# Designing a minibinder for a bacterial tRNA deaminase

The target is a bacterial tRNA-specific adenosine deaminase, an enzyme that converts adenosine to inosine in tRNA. The site combines one face of a helix with neighbouring loops, mixing hydrophobic side chains with many positive charges.

Target sequence: MSFMREALREAELAMEAGDVPVGAVVVMNGLVVGRGRNVRELTGDPLGHAEMVAIRDACSALGTWRLDGASLYVTLEPCVMCAGAILQCRISEVHFALRDPKAGAVGSLYDVLRDPRQPFRCRVHQGEMRDRSAALLRGFFEGLRGAGQAVGV

Starting binder, 69 residues: MKIKPNNITDEDFEELKKYYGEDVAKLFVEYVKKLNKYGKLFNPEELSEYEVDEVIIAAELYHYDKYGR

Predicted complex (target, then binder):
């Protein structure tokens, strides 16, 4: 079972709800313990990124802020806010599907998780199901452009 | 599409504009130039198809965030 596929399912749910299709899951001991998807527009919360929602869900489910040994799977490279959250909750491993050249803080614009000044190591993997993540995002934006052209009112 | 970060032509820009609109095309060019300046491109002589795709998506995300559409 691919956990990135679980994150992509969350991204699909965000798209169905009319939000940007980004999804995330937190995995501990081979089990999904937290799920999240982008809800910034839906909730008006600027912190409503998929990673933040998934981390909060996992912490609530486990009754702790500590996610040592957990892996995070997210469909788009974490921004600086989410990279900071990953460090704060001690997530040990991050997998992301698609790079974000504008806001990505895990290799693109910044490399927050692998900065040697950090007090612990976070392992990073990228590229799994990248084309699926890109296709969801492209489909979302193409749908917005098509709807704008098709709706003259 | 073939994009050379050190020589983005008017023809490149017009093609981007045709497919994505002027605002996204401007953001794409801005992001490519910034990434090139800071050494963040995989190949600074010519963007891969994957890099073009990633930068377009980043430009669209920002445009959506700014304008809500």
């Amino acid at each position: 079972m691919s956990f990135m596929r679980e994150a992509l399912r969350e991204a699909e749910l965000a798209m169905e709800a009319g939000d940007v299709p980004v999804g995330a899951v937190v995995v501990m001991n081979g089990l999904v313990v937290g799920r999240g998807r982008n809800v910034r527009e839906l909730t008006g919360d600027p912190l409503g990124h998929a990673e933040m929602v998934a981390i909060r869900d996992a912490c609530s489910a486990l009754g702790t802020w500590r996610l040592d040994g957990a892996s995070l799977y997210v469909t788009l490279e974490p921004c600086v806010m989410c990279a900071g959250a990953i460090l704060q909750c001690r997530i040990s491993e991050v997998h992301f599907a698609l790079r974000d050249p504008k806001a990505g803080a895990v290799g693109s614009l910044y490399d927050v998780l692998r900065d040697p000044r950090q007090p612990f190591r976070c392992r990073v993997h990228q590229g799994e199901m990248r084309d699926r993540s890109a296709a969801l995002l492209r489909g979302f934006f193409e749908g917005l452009r098509g709807a704008g052209q098709a709706v003259g009112v | 599409m073939k994009i050379k970060p050190n020589n983005i032509t008017d023809e490149d820009f017009e093609e981007l504009k045709k497919y994505y609109g002027e605002d996204v095309a401007k953001l794409f060019v801005e992001y490519v130039k910034k990434l090139n300046k800071y050494g963040k491109l995989f190949n600074p002589e010519e963007l891969s198809e994957y890099e073009v795709d990633e930068v377009i998506i980043a430009a669209e995300l920002y445009h959506y965030d700014k304008y809500g559409r």

The target's helix presents A134, L137, F140, F141 and L144 among the arginines R130, R138 and R145. Its loops add V20, R40, E41, L109 and the stretch from L98 to K102. The binder meets this surface mainly with its third helix.

None of these binders has been made or tested, so every structure and binding effect is a prediction. Each trial mutates the working design, the best so far, and only an improvement replaces it.

1. L to Y at position 61 and Y to D at position 64 both alter the binder's third helix. L61 rests on the target's F141, and Y64 on its V20, E41, F140, F141 and L144. Predicted affinity decreases. The variant cannot be placed reliably, but a small, charged aspartate probably covers that largely hydrophobic patch poorly. The bulkier Y61 may also contribute.

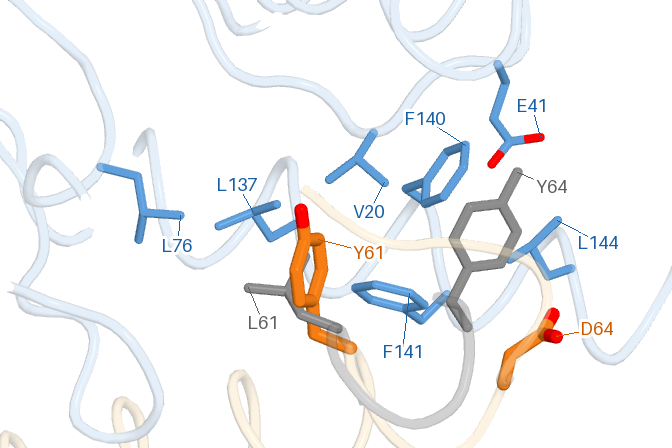
L to Y at 61 and Y to D at 64, with old side chains gray, new ones orange, and target residues including V20, F140 and F141 blue. The close-ups each come from a single predicted structure, whose polar contacts are dashed; the discussion ignores those that don't recur across predictions.

2. E to D at position 54 shortens a third-helix side chain that forms salt bridges with the target's R99 and R130 and touches L98 and P101. The mutation is expected to hurt. Its new contacts are uncertain, but since the charge is unchanged, reach may be what matters.

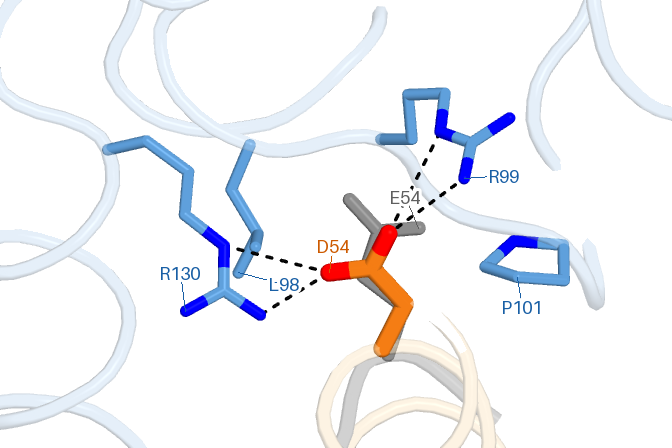
E to D at 54, beside the target's R99, P101 and R130.

3. Y to M at position 50 comes with I to L at position 57. Y50 lies against the target's R130 and makes a backbone hydrogen bond to it, while I57 sits among the target's L98, A134, L137 and R138. This is a poorer predicted binder. No dependable structure emerges, though either change in shape could loosen the fit.

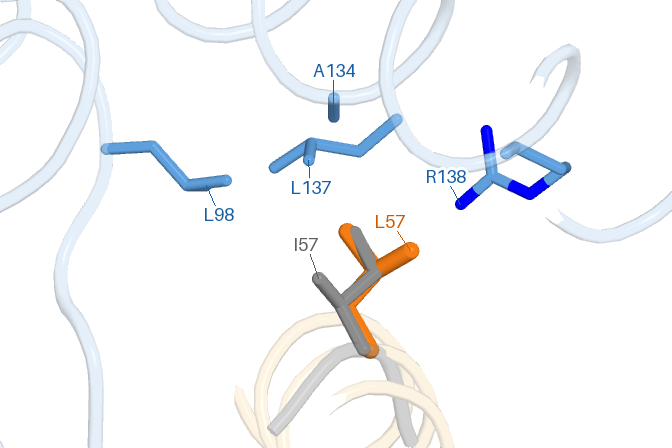
I to L at 57, among the target's L98, A134, L137 and R138.

4. F to P at position 42 replaces a binder loop residue that leans on the target's R99. Predicted affinity increases, and this becomes the working design. P42 only grazes the target's P101 and L109, and the binder's L35 eases off P101. The contacts do not explain the gain; proline may favor a useful loop shape.

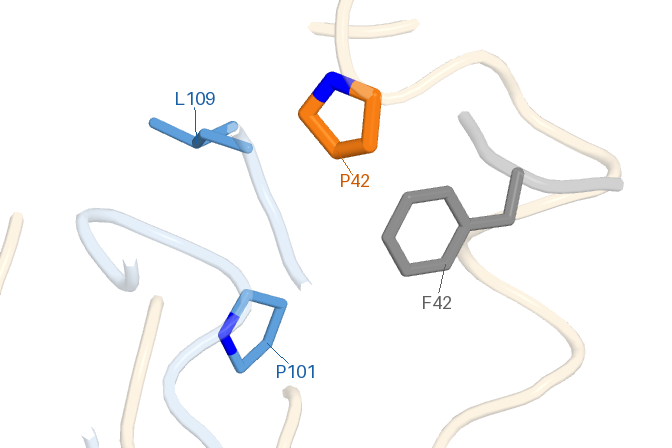
F to P at 42 near the target's P101 and L109, with the old binder overlaid on the new pose.

5. D to E at position 53 is paired with Y to I at position 62. D53 forms a salt bridge with the target's R130, close to the like-charged D131, and Y62 touches the target's K102. The predicted effect is positive, and both are kept. E53, still near D131, bridges R130 and R138 and touches A134, while I62 stays on K102. Elsewhere, the binder's K40 gains a hydrogen bond to the target's L109, L61 reaches the target's V20, and I57 leaves its L98. Glutamate's length plausibly helps, though neither mutation is tested alone.

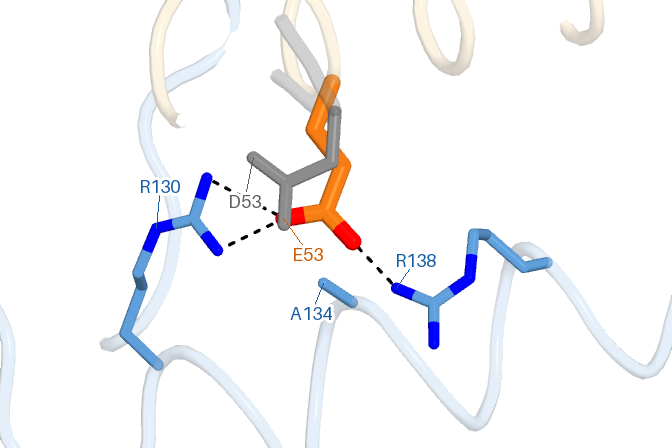
D to E at 53, with the target's R130, A134 and R138.

6. Y to W at position 19 and Y to W at position 50 enlarge two aromatic residues. Y19, in the first helix, brushes the target's R145, and Y50 meets its R130. The pair is expected to reduce affinity. W19 remains peripheral, while W50 still touches R130 but loses the backbone hydrogen bond, a possible cause.

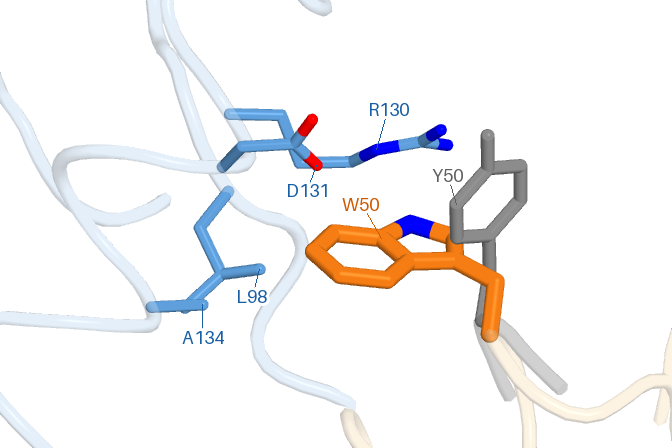
Y to W at 50, near the target's L98, R130 and D131.

7. L to D at position 61 swaps a side chain lying against the target's V20, K102 and F141. Predicted affinity decreases sharply. No trustworthy pose results, but the likely cost is losing hydrophobic contact and pushing a charge against phenylalanine, away from water.

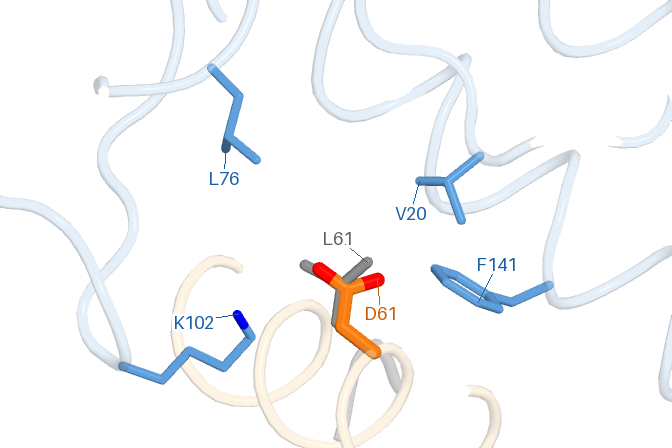
L to D at 61, overlaid on the earlier pose beside the target's V20, K102 and F141.

8. L to P at position 35 accompanies E to K at position 54. L35, in the second helix, skims the target's P101 and L109, while E54 pairs with its R99 and R130. The result is a much poorer predicted binder, with no clear placement. Lysine could repel both arginines, and proline could disrupt the helix.

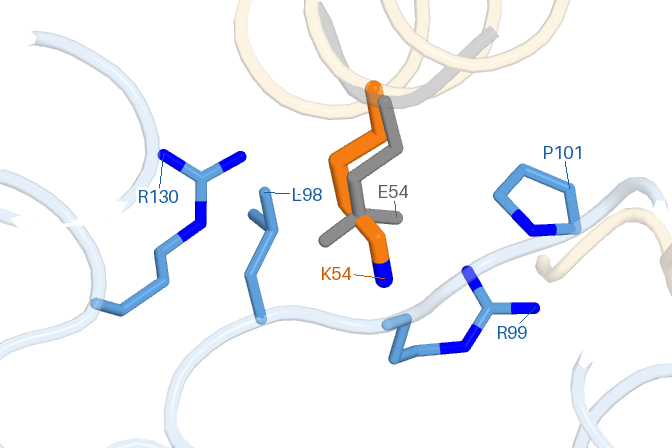
E to K at 54, overlaid on the earlier pose beside the target's R99 and R130.

9. Y to W at position 20 joins E to Y at position 53. Y20, in the first helix, scarcely reaches the target's R145, while E53 bridges its R130 and R138. The predicted effect is strongly negative. Both new rings contact R138, but position 53 loses its salt bridges, and the binder's Y50 and E54 lose their polar links to R130. New contacts, including a hydrogen bond from Y64 to the target's E41, apparently cannot replace that network.

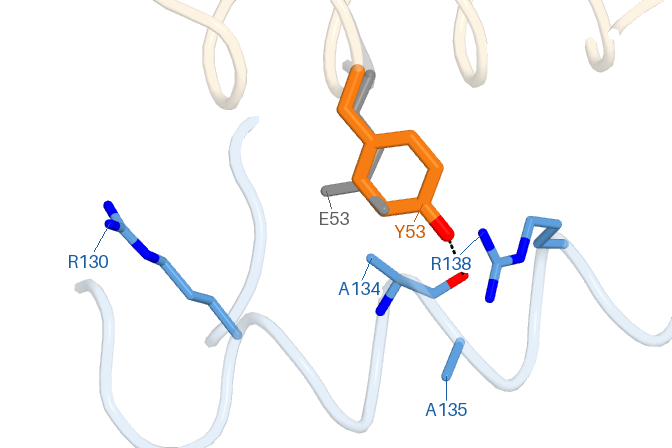
E to Y at 53, with the target's R130, A134 and R138.

10. Y to Q at position 31 comes with K to L at position 40. Y31, in the second helix, lightly touches the target's K102. K40, in a loop, rests on the target's L109 and hydrogen-bonds to its backbone. The pair is expected to enhance affinity and enters the working design. Q31 hydrogen-bonds to the backbone of the target's P101, and L40 gives L109 a hydrophobic partner. The binder's D65 gains a salt bridge to K102, although L61 leaves the target's V20. Either mutation could account for the benefit.

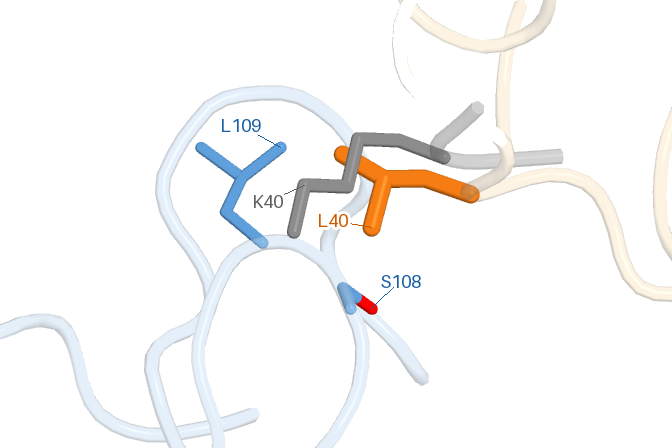
K to L at 40, beside the target's S108 and L109.

11. G to E at position 21 and R to V at position 69 alter binder loops. G21 has no lasting target contact, and R69 grazes the target's L144. Predicted affinity is about the same, so neither is kept. E21 touches the target's R145 without a salt bridge, V69 stays marginal, and E53 packs less against the target's R138. These edge positions seem to contribute little.

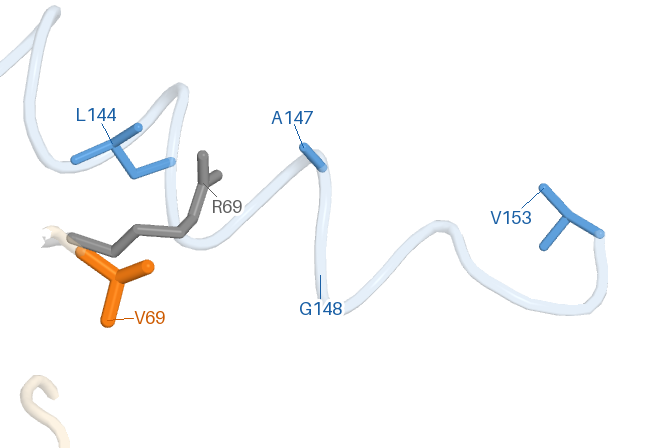
R to V at 69, near the target's L144, A147 and V153.

12. A to I at position 58 is combined with I to L at position 62. Both original residues touch the target's K102, and A58 also sits against its P101. This is expected to hurt considerably. The bound arrangement is uncertain, but alanine may occupy a space too tight for branched isoleucine. A contribution from L62 cannot be excluded.

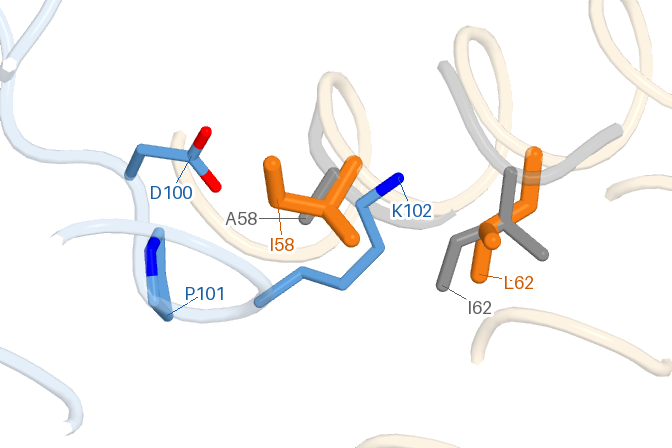
A to I at 58 and I to L at 62, by the target's D100, P101 and K102.

13. Q to M at position 31 accompanies I to F at position 56. Q31 hydrogen-bonds to the backbone of the target's P101, while I56, in the third helix, makes no consistent target contact. Predicted affinity decreases steeply. M31 lies against the target's P101 and K102 without that bond, and the binder's D65 loses its bridge to K102. These losses may be responsible, or F56, still off the interface, may disturb the binder itself.

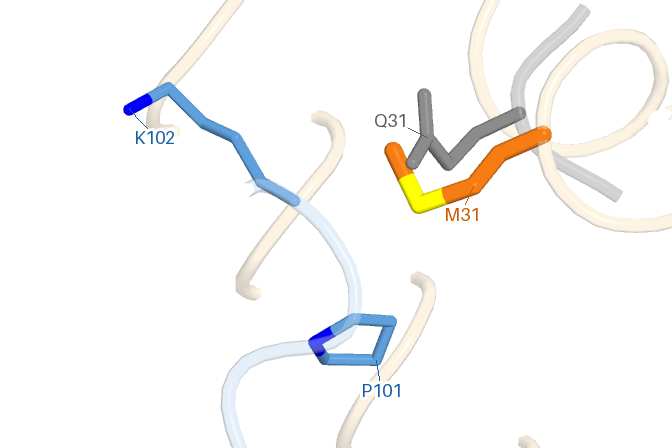
Q to M at 31, beside the target's P101 and K102.

14. I to P at position 62 changes a third-helix residue resting on the target's K102. The variant is a far poorer predicted binder. Its contacts cannot be assigned, but proline lacks the backbone hydrogen that a helix needs and probably distorts the main binding surface.

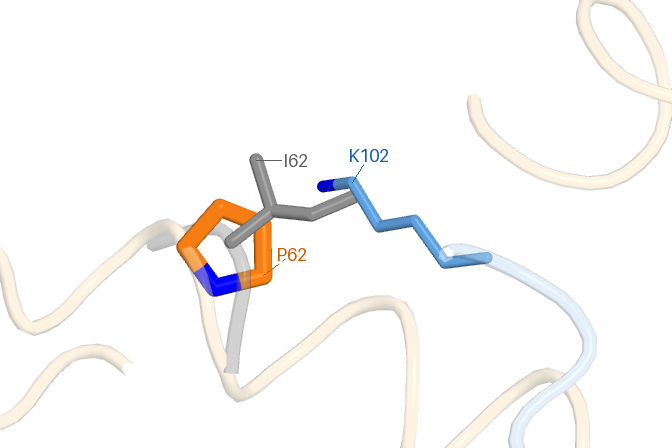
I to P at 62, next to the target's K102.

15. E to V at position 53 is paired with L to D at position 61. E53 bridges the target's R130 and R138, and L61 touches its K102 and F141. The pair is expected to reduce affinity greatly, and no reliable pose emerges. D61 alone is damaging in trial 7, so the added cost of removing E53's charge is unclear.

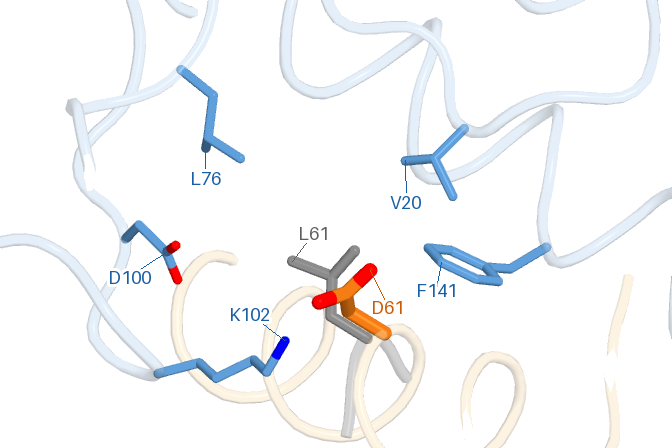
L to D at 61, overlaid on the earlier pose near the target's V20, K102 and F141.

16. E to Q at position 54 neutralizes the side chain that pairs with the target's R99 and R130. The predicted effect is negative. Q54 touches the target's L98 and P101 but forms no salt bridges, and the binder's Y50 and E53 also lose their polar links to R130. Together with trial 2, this suggests that both charge and length matter.

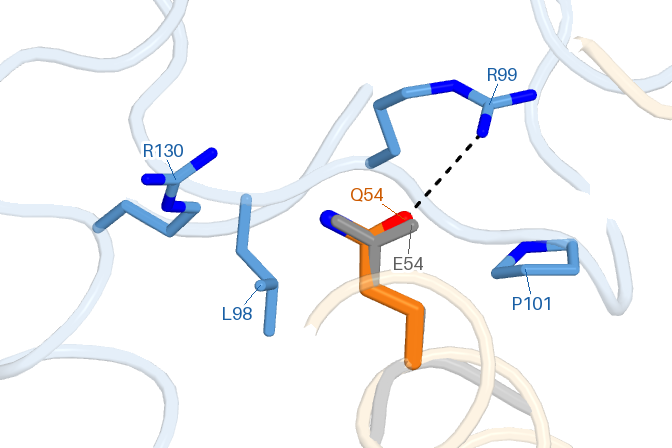
E to Q at 54, among the target's L98, R99, P101 and R130.

17. P to E at position 42 and R to Y at position 69 replace loop residues that just brush the target's R99 and L144, respectively. Predicted affinity is essentially unchanged, and the working design stays. Both new residues remain on the fringe, and E53 packs less against the target's R138. E42 forms no salt bridge, so merely placing an acid near an arginine seems insufficient.

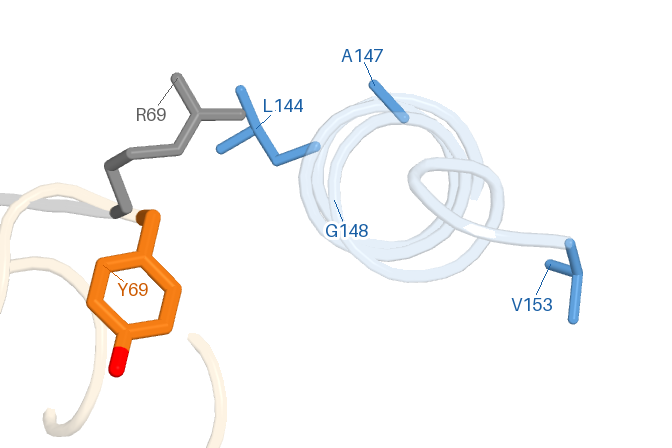
R to Y at 69, near the target's L144, G148 and V153.

The best design comes from trial 10 and is a far better predicted binder than the start, with a confidently modelled interface. It carries Y to Q at 31, K to L at 40, F to P at 42, D to E at 53 and Y to I at 62.

Final sequence: MKIKPNNITDEDFEELKKYYGEDVAKLFVEQVKKLNKYGLLPNPEELSEYEVEEVIIAAELIHYDKYGR

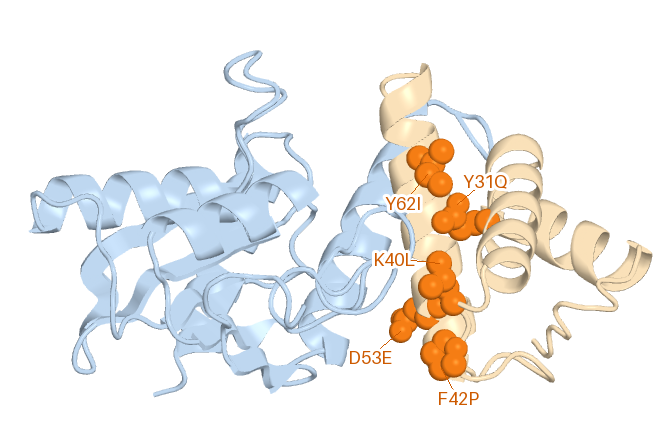
The final complex, with the target pale blue, the binder pale orange, and side chains that differ from the start as orange spheres.

The predictions favor an unbroken helix that meets this target's positive charges with acids. Glutamates at binder positions 53 and 54 engage the target's R99, R130 and R138, with the clearest evidence at 54. The binder's E60 and D65, never varied, add salt bridges to the target's R145, R40 and K102.

Between these charges, the favored binder has closely fitted hydrophobic side chains: I57 on the target's A134 and L137, a small A58 against its P101, and L61 and Y64 around its F141. Tyrosine at 50 and proline at 42 are also favored, as is the combination of glutamine at 31 and leucine at 40.

The predictions argue against shortening or neutralizing E54, placing an acid at 61, or putting proline in the binding helix. With less certainty, because the mutations come in pairs, they also disfavor bulk at 58, lysine at 54, aspartate at 64, and trading the polar contacts at 31 and 53 for packing alone.